A tryptophan is the bulkiest residue on the largely helical surface considered here, part of a winged helix-turn-helix transcriptional regulator from Lentzea tibetensis. The binder is a nanobody, numbered sequentially along its chain rather than by an antibody scheme. All structures and outcomes below are a model's predictions, plausible but untested by experiment.

Target sequence: MDVIGGKWRTVILAHLKEGTHTYGELRRKMPGISEKMFVQRLNELREAGLVGRTEVPPHVEYALTGEGRSLAPVLQALYDWGLTRMPT

Starting nanobody: QVQLQESGGGLVQPGGSLRLSCIASGRTSDILLIGWFRQVPGKERTFVSGILWSSGNTYYVNSVKGRFTISRDRAKNTVYLQMNSLKPEDTAVYYCAALNENTWRLYWGQGTQVTVSS

Predicted starting complex, target first:
Amino acid sequence: MDVIGGKWRTVILAHLKEGTHTYGELRRKMPGISEKMFVQRLNELREAGLVGRTEVPPHVEYALTGEGRSLAPVLQALYDWGLTRMPT
Amino acid sequence: QVQLQESGGGLVQPGGSLRLSCIASGRTSDILLIGWFRQVPGKERTFVSGILWSSGNTYYVNSVKGRFTISRDRAKNTVYLQMNSLKPEDTAVYYCAALNENTWRLYWGQGTQVTVSS
């Protein structure tokens, strides 16, 4: 169960590694996730300090923090590897 | 919550070596990874190296591969960073950090200064 949440978080990180996204842009790239789950995962990444939210009127933009940018490849490797070898 | 205490920083000449230690205490059962970040004044903290708490697998940023080695002593809840062939660009405050398995929140130590200068 927690592994599924980690997978969704790594997908968000992967998209943001490519650049800043509005909520709608990011949401559209992830059609397999429910709205509730998407908001939850995005907020978890913000609370963790890996994703920042900036108001750029009339939009809100999301981007990796420096910590998020440097740690994202490690998390992506861990969750891809962990899902195939140590599911929990 | 987990608490982290770093030690081992200092002043060394280019080409020199230092060994950092990080002792983890408190709640350690939910740790995914313990590792090191570093920060130069005015810049964001960036990942340097980490070790998976359960498996011992290690990770390094490219700029330190071959020069830094991370290891752990599970019995002592301690993580070590052996830093060899130090360069002036390695000068930074080094923070031990623990990554929570469930939330991905980072818990930080107080930092230890590493200065590489001739």

Each variant is compared with the parent sequence, the best design up to that point. Its edits, all in the binder, are kept only if it scores above that parent.

## Variant 1

What does L32Q/L33F do in CDR1? The modelled interface deteriorates sharply. In the parent sequence, Leu32 rests against the target's Leu78 and Leu33 grazes its Val74. With a polar glutamine and a larger ring in their places, no reliable pose emerges, so the damage cannot be traced to a particular contact.

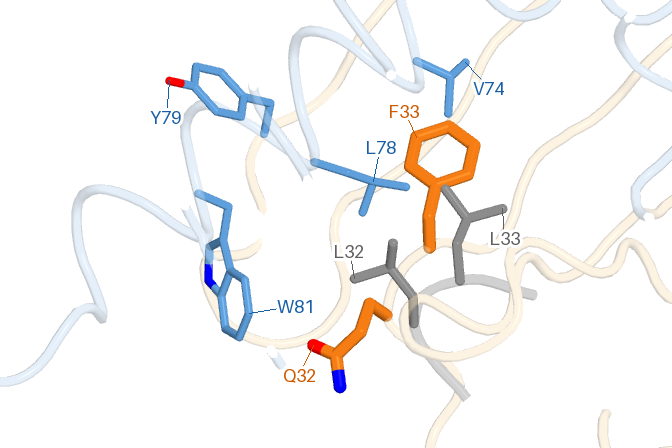
L32Q/L33F near target Val74, Leu78, Tyr79 and Trp81, with old side chains gray, new ones orange and target residues blue. Throughout, dashed lines are the polar contacts of just the one model drawn; only those that persist from model to model count as bonds in the text.

## Variant 2

How does L52F/W104Y fare? It scores far below the parent sequence. Leu52 in CDR2 meets the target's Leu78, while Trp104 in CDR3 fills a pocket lined by target Gly6, Arg9, Thr10, Leu45, Leu50, Leu75 and Tyr79. A smaller, more polar tyrosine may fill it poorly, but the variant has no dependable pose in which to check.

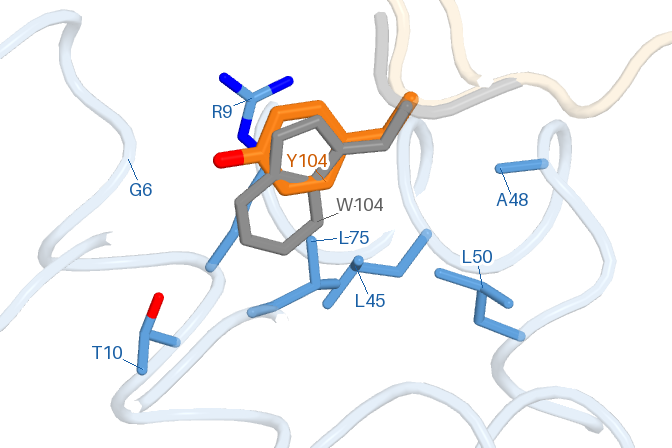
W104Y among target Gly6, Arg9, Thr10, Leu45, Leu50 and Leu75.

## Variant 3

What follows from L52F/L99M? The modelled interface improves. Phe52 keeps the contact with target Leu78 and adds Val74, while position 99 in CDR3 moves from the target's Leu71 to its Leu75. A broad ring and a flexible methionine plausibly suit this greasy helix face, though their contributions cannot be separated. This becomes the parent sequence, and its success points to W104Y as the likelier problem in variant 2.

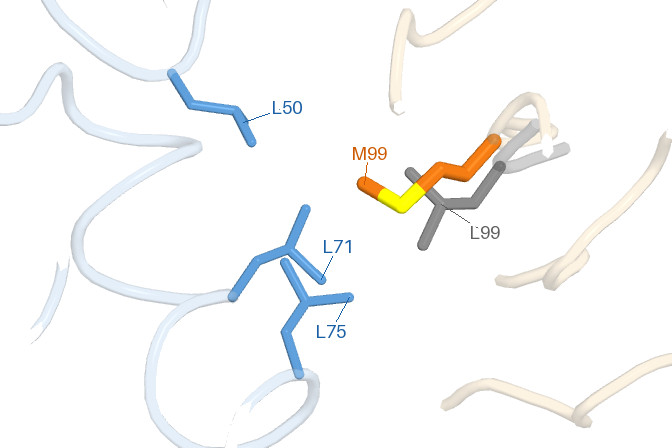
L99M beside target Leu50, Leu71 and Leu75.

## Variant 4

What is the effect of S55M/Y59T in CDR2? The pair is computed to be favorable, and both edits join the parent sequence. Ser55 had no steady contact, and Met55 only brushes the target's Thr84. Position 59 trades target Val74 for Ala77, and the smaller threonine may let the nanobody settle differently.

The pose does shift. Binder Leu32 moves from target Leu78 to Trp81, and framework residues Phe37 and Glu44 gain target Ser70 and Arg69, respectively. Binder Arg45 gives up its salt bridge to target Glu67.

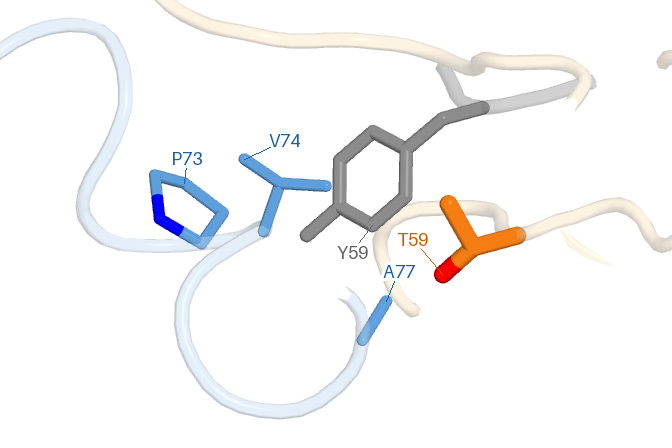
Y59T next to target Pro73, Val74 and Ala77.

## Variant 5

Where does M99I/N100R in CDR3 lead? The variant is expected to be a much weaker binder. In the shifted parent pose, Met99 spans the target's Leu71 and Leu78, but the shorter, branched isoleucine retains only Leu71. Position 100 has no stable partner as either asparagine or arginine. The backbone hydrogen bond between binder Phe47 and target Ser70 also disappears.

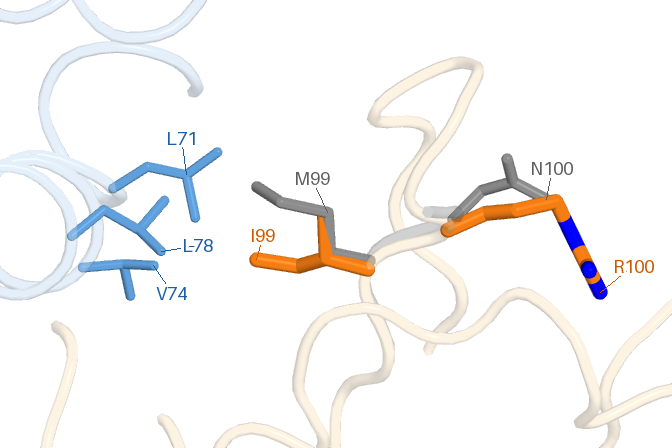
M99I/N100R with target Leu71, Val74 and Leu78.

## Variant 6

How does R105T/L106F in CDR3 compare with the parent sequence? It scores far lower. Position 105 still lies against the target's Ala48 and position 106 against its Leu71, so local contacts do not explain the drop. Farther away, binder Leu32, Phe37 and Glu44 lose target Trp81, Ser70 and Arg69, the contacts gained in variant 4.

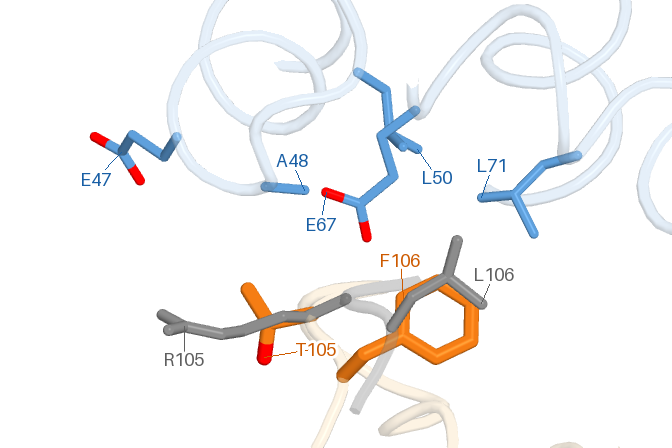
R105T/L106F near target Glu47, Ala48, Leu50, Glu67 and Leu71.

## Variant 7

What happens with E101W/N102A in CDR3? The modelled interface deteriorates greatly, and the pose moves. Glu101 lay against the target's Trp81 and formed a salt bridge with its Arg85. The uncharged tryptophan keeps neither and reaches target Met1 instead. Ala102 preserves the backbone hydrogen bond to target Arg9, which makes the lost charge pair the more visible suspect.

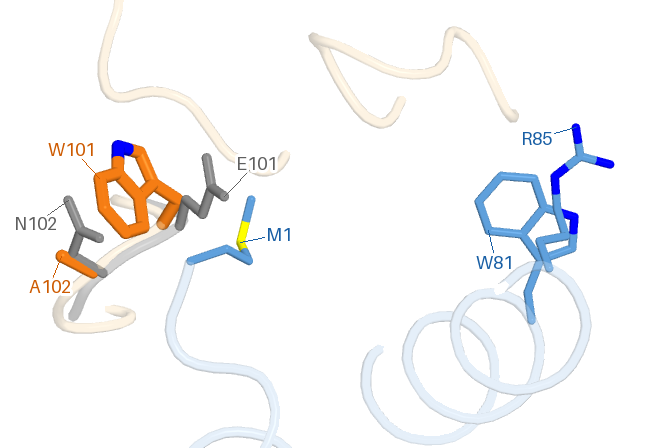
E101W/N102A with target Met1, Trp81 and Arg85.

## Variant 8

What comes of L32Y/L106W? These edits are computed to be highly unfavorable. The two leucines, in CDR1 and CDR3, sat against the target's Trp81 and Leu71, respectively. Large rings may crowd those positions, but the model finds no trustworthy pose to confirm it.

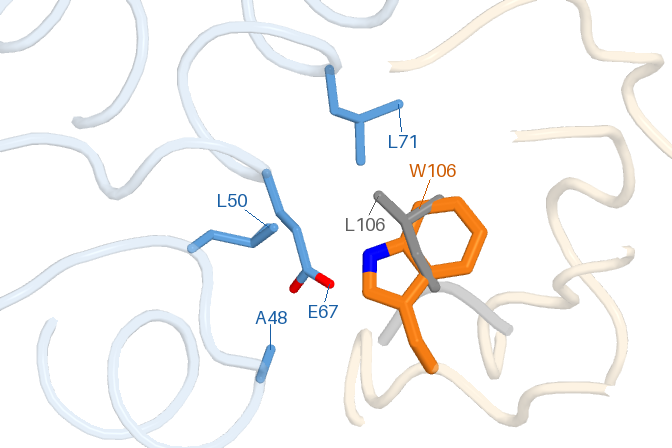
L106W beside target Ala48, Leu50, Glu67 and Leu71.

## Variant 9

How does the interface respond to L32P/N102L? In the model it deteriorates badly. Proline, which is compact and constrains the backbone, loses the hold that Leu32 had on target Trp81. Leu102 picks up the target's Met1 and keeps the backbone hydrogen bond to its Arg9, apparently too little to compensate. Framework contacts with target Arg69 and Ser70 are lost as well.

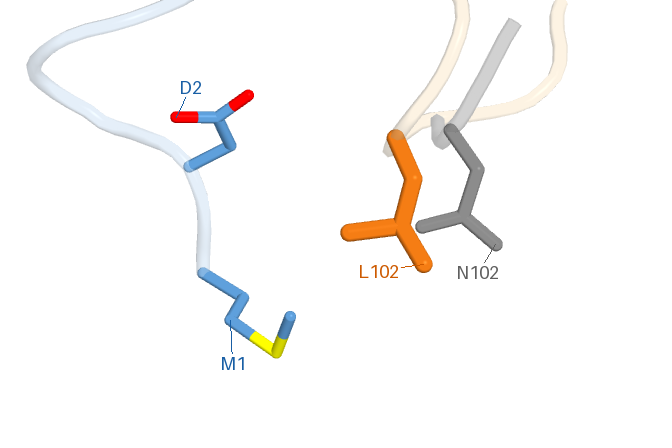
N102L near target Met1 and Asp2.

## Variant 10

What does F52Y/E101D change? The result is expected to be a far weaker binder. Phe52 covered the target's Ala77, Leu78 and Trp81; tyrosine keeps only Leu78 of these, while touching target Val74 and hydrogen bonding to its backbone. Asp101 retains the negative charge but loses target Trp81 and Arg85, merely skimming Met1. Being one carbon shorter, it may lack the necessary reach.

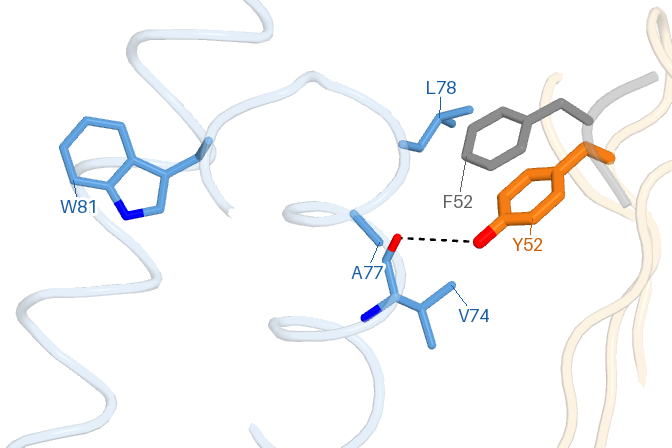
F52Y against target Val74, Ala77, Leu78 and Trp81.

## Variant 11

How does E101Q/R105Q perform? It scores far below the parent sequence, in a displaced pose. Gln101 has the length of glutamate without the charge, and it leaves target Trp81 and Arg85 for a faint contact with Met1. Gln105 only grazes the target's Glu47 and Ala48, whereas arginine sat firmly on Ala48. Together with variant 10, this suggests that position 101 needs both length and charge.

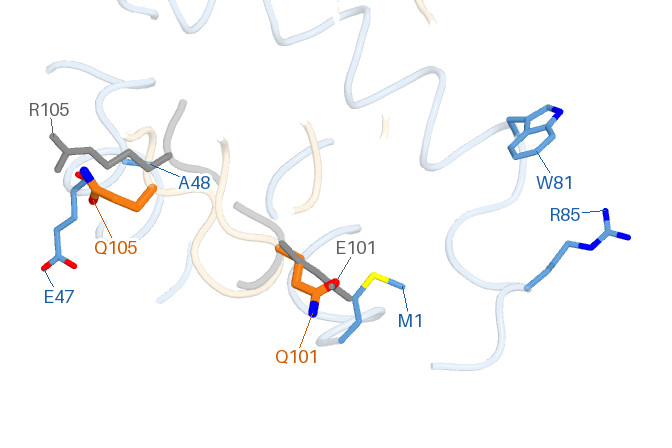
E101Q/R105Q with target Met1, Glu47, Ala48, Trp81 and Arg85.

## Variant 12

What is the result of L32I/T103I? The computed effect is strongly unfavorable, and no convincing pose is found. Leu32 leaned on the target's Trp81, while Thr103 in CDR3 lightly touched its Arg9, Glu44 and Ala48. Isoleucine might have the wrong shape for the first site or be too greasy for the partly charged second, but neither idea is tested alone.

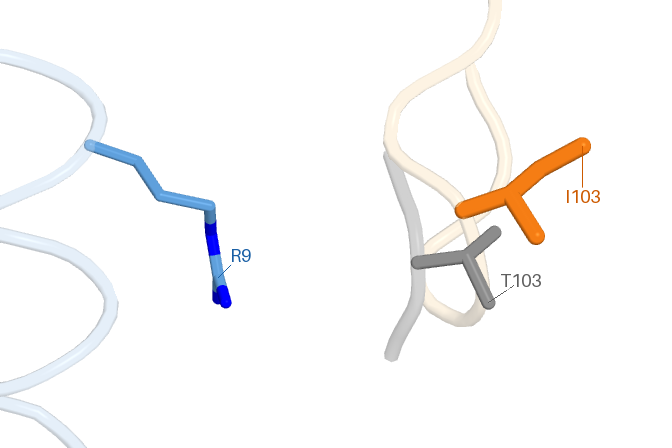
T103I beside target Arg9.

## Variant 13

How does the design fare with T59S/E101S? The modelled interface deteriorates markedly. Lacking threonine's methyl group, Ser59 loses target Ala77 and scarcely reaches Val74. Ser101 has no lasting contact at all, so the packing on target Trp81 and the salt bridge to Arg85 both go. Each serine appears too small for the role it inherits.

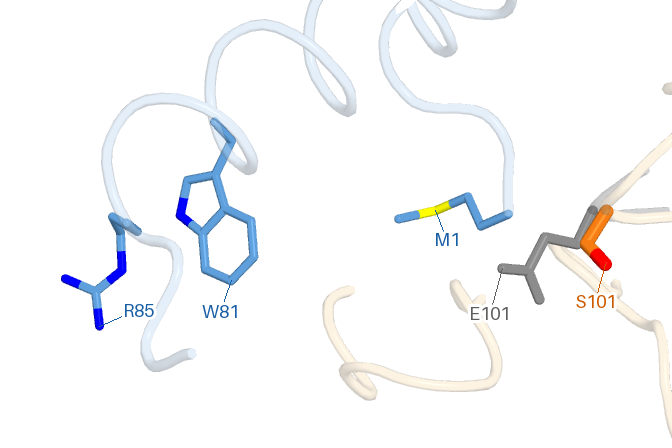
E101S with target Met1, Trp81 and Arg85.

## Variant 14

What does L32Y/F52Y bring? A much weaker binder is expected, with a changed pose. Tyr32 turns from the target's Trp81 to its Met1. Tyr52 holds target Leu78 and Trp81 but loses Ala77, as it did in variant 10. Its added hydroxyl may fit this nonpolar patch poorly, although both variants carry a second edit.

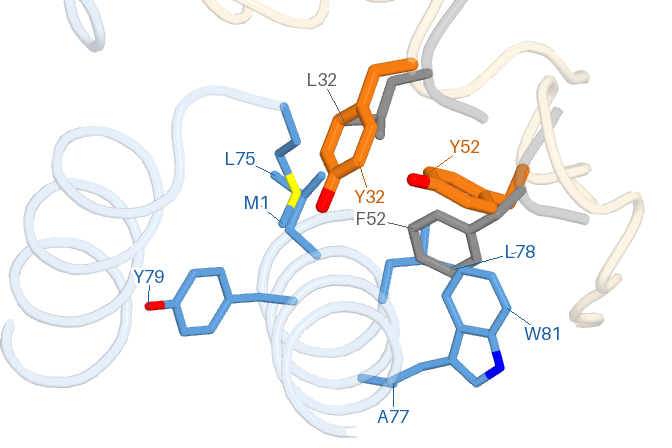
L32Y/F52Y near target Met1, Ala77, Leu78, Tyr79 and Trp81.

## Variant 15

Where does F52R/W104Y stand against the parent sequence? It scores far below. Arg52 still reaches the target's Leu78 and Trp81, but misses Ala77 and brings a charge to a hydrophobic surface. Tyr104 keeps target Arg9 and Leu50 and adds Leu75, yet loses Gly6, Thr10, Leu13 and Leu78. This fits the idea that one ring cannot fill the pocket as tryptophan's two do.

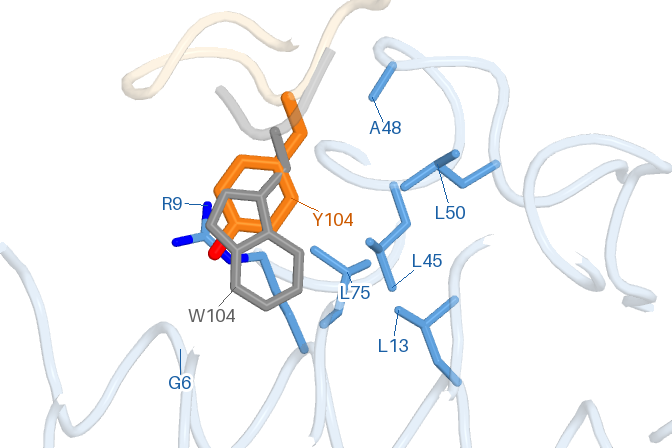
W104Y among target Gly6, Arg9, Leu13, Leu45, Leu50 and Leu75.

## Variant 16

What happens when F52L/M99L restores two starting residues? The reversal is computed to be very unfavorable, and the pose shifts. Leu52 keeps target Trp81 and finds Leu83, but lets go of Ala77 and Leu78. Leu99 only skims the target's Leu71 and Val74, where methionine had settled on Leu71 and Leu78. The pair introduced in variant 3 therefore still seems to matter alongside Met55 and Thr59.

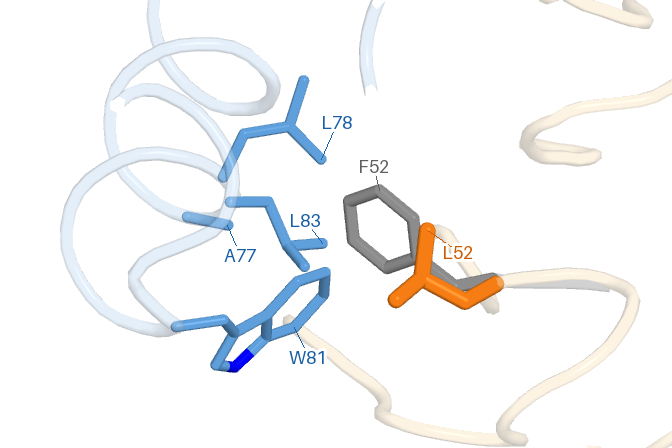
F52L with target Ala77, Leu78, Trp81 and Leu83.

## Variant 17

What effect does F52E/M99I have? The modelled interface deteriorates steeply. Glu52 retains only target Leu78 from the phenylalanine's patch, which offers no positive partner for its charge. Ile99 contacts the target's Leu71 and Leu75 but, as in variant 5, not Leu78. Binder Leu32 and Leu33 move onto target Leu78, evidently without making up the difference.

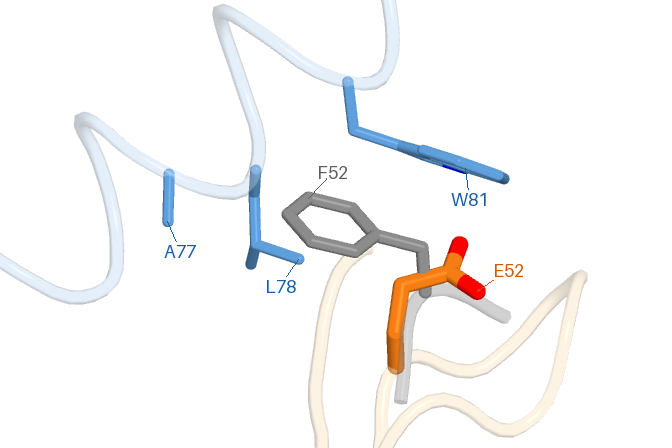
F52E beside target Ala77, Leu78 and Trp81.

## Variant 18

How does F52L/R105H turn out? It is expected to bind much more weakly, and its pose is altered. Leu52 touches the target's Leu78 but neither Ala77 nor Trp81, again covering less than phenylalanine. His105 exchanges packing on target Ala48 for a hydrogen bond to the backbone of Glu47, and that new bond does not rescue the variant.

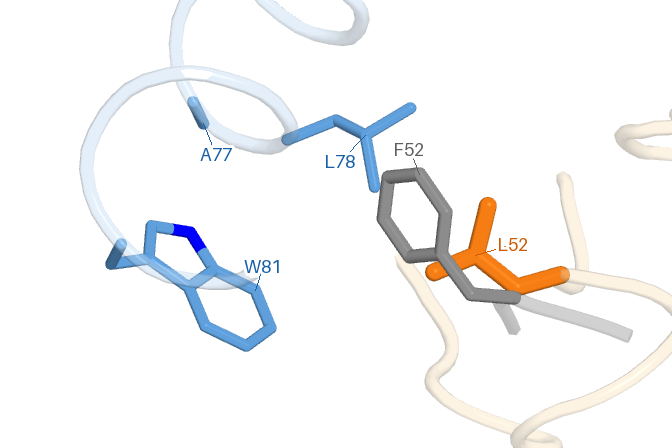
F52L against target Ala77, Leu78 and Trp81.

## Variant 19

What does T59M/R105Y do? The variant scores far below the parent sequence. Met59 keeps target Ala77 and adds Val74, while Tyr105 moves from the target's Ala48 to its Glu47. These contacts alone do not account for so large a fall. Once more, however, binder Leu32, Phe37 and Glu44 lose target Trp81, Ser70 and Arg69, suggesting that the nanobody sits less well overall.

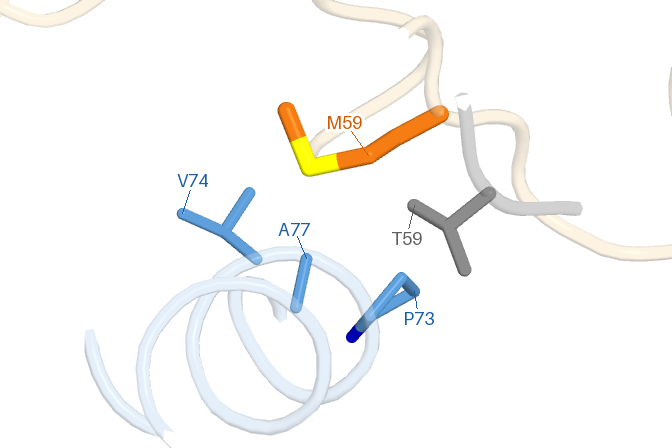
T59M next to target Pro73, Val74 and Ala77.

## What the target asks of a binder

The best design is variant 4, carrying L52F/S55M/Y59T/L99M. It scores far above the starting nanobody, and its interface is predicted with confidence.

Final sequence: QVQLQESGGGLVQPGGSLRLSCIASGRTSDILLIGWFRQVPGKERTFVSGIFWSMGNTTYVNSVKGRFTISRDRAKNTVYLQMNSLKPEDTAVYYCAAMNENTWRLYWGQGTQVTVSS

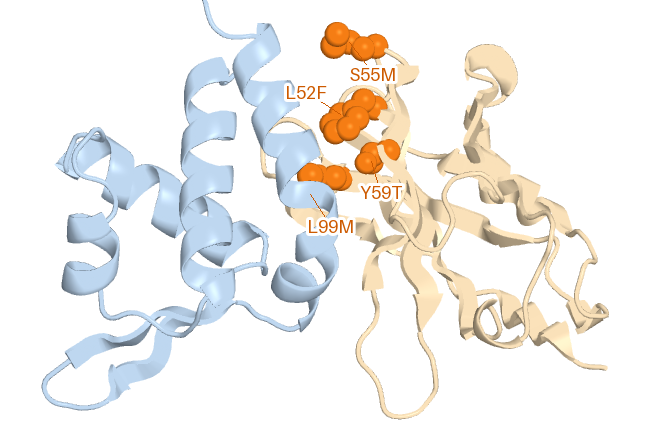
The whole final complex, with the target pale blue, the binder pale orange and side chains that differ from the start shown as orange spheres.

The predictions favor hydrophobic cover of the target helix running from Leu71 to Trp81. On the binder, that means an unsubstituted aromatic ring at 52 for target Ala77, Leu78 and Trp81, and a long, flexible methionine at 99 for Leu71 and Leu78. Binder Leu32 and Leu106 meet target Trp81 and Leu71, respectively, and a compact threonine at 59 suits target Ala77. Met55 makes little direct contact.

In CDR3, they favor tryptophan at 104 to fill the pocket around target Arg9, Leu13 and Leu50, and glutamate at 101 to lie along target Trp81 and pair with Arg85. Binder Arg105 rests on target Ala48, and position 102 bonds to target Arg9 through its backbone. The framework completes the interface: binder Phe37 and Phe47 hold target Ser70, binder Glu44 forms a salt bridge with target Arg69, and binder Trp108 hydrogen bonds to target Glu67.

The predictions disfavor charge, a hydroxyl or a smaller side chain at binder position 52, branching at 99, a shorter or neutral residue at 101, tyrosine at 104, and every replacement tried for Leu32. Extra local contacts seem to help little when the hold on target Trp81 and Arg69 slips. Because every variant carries two edits, these single-position preferences remain inferences.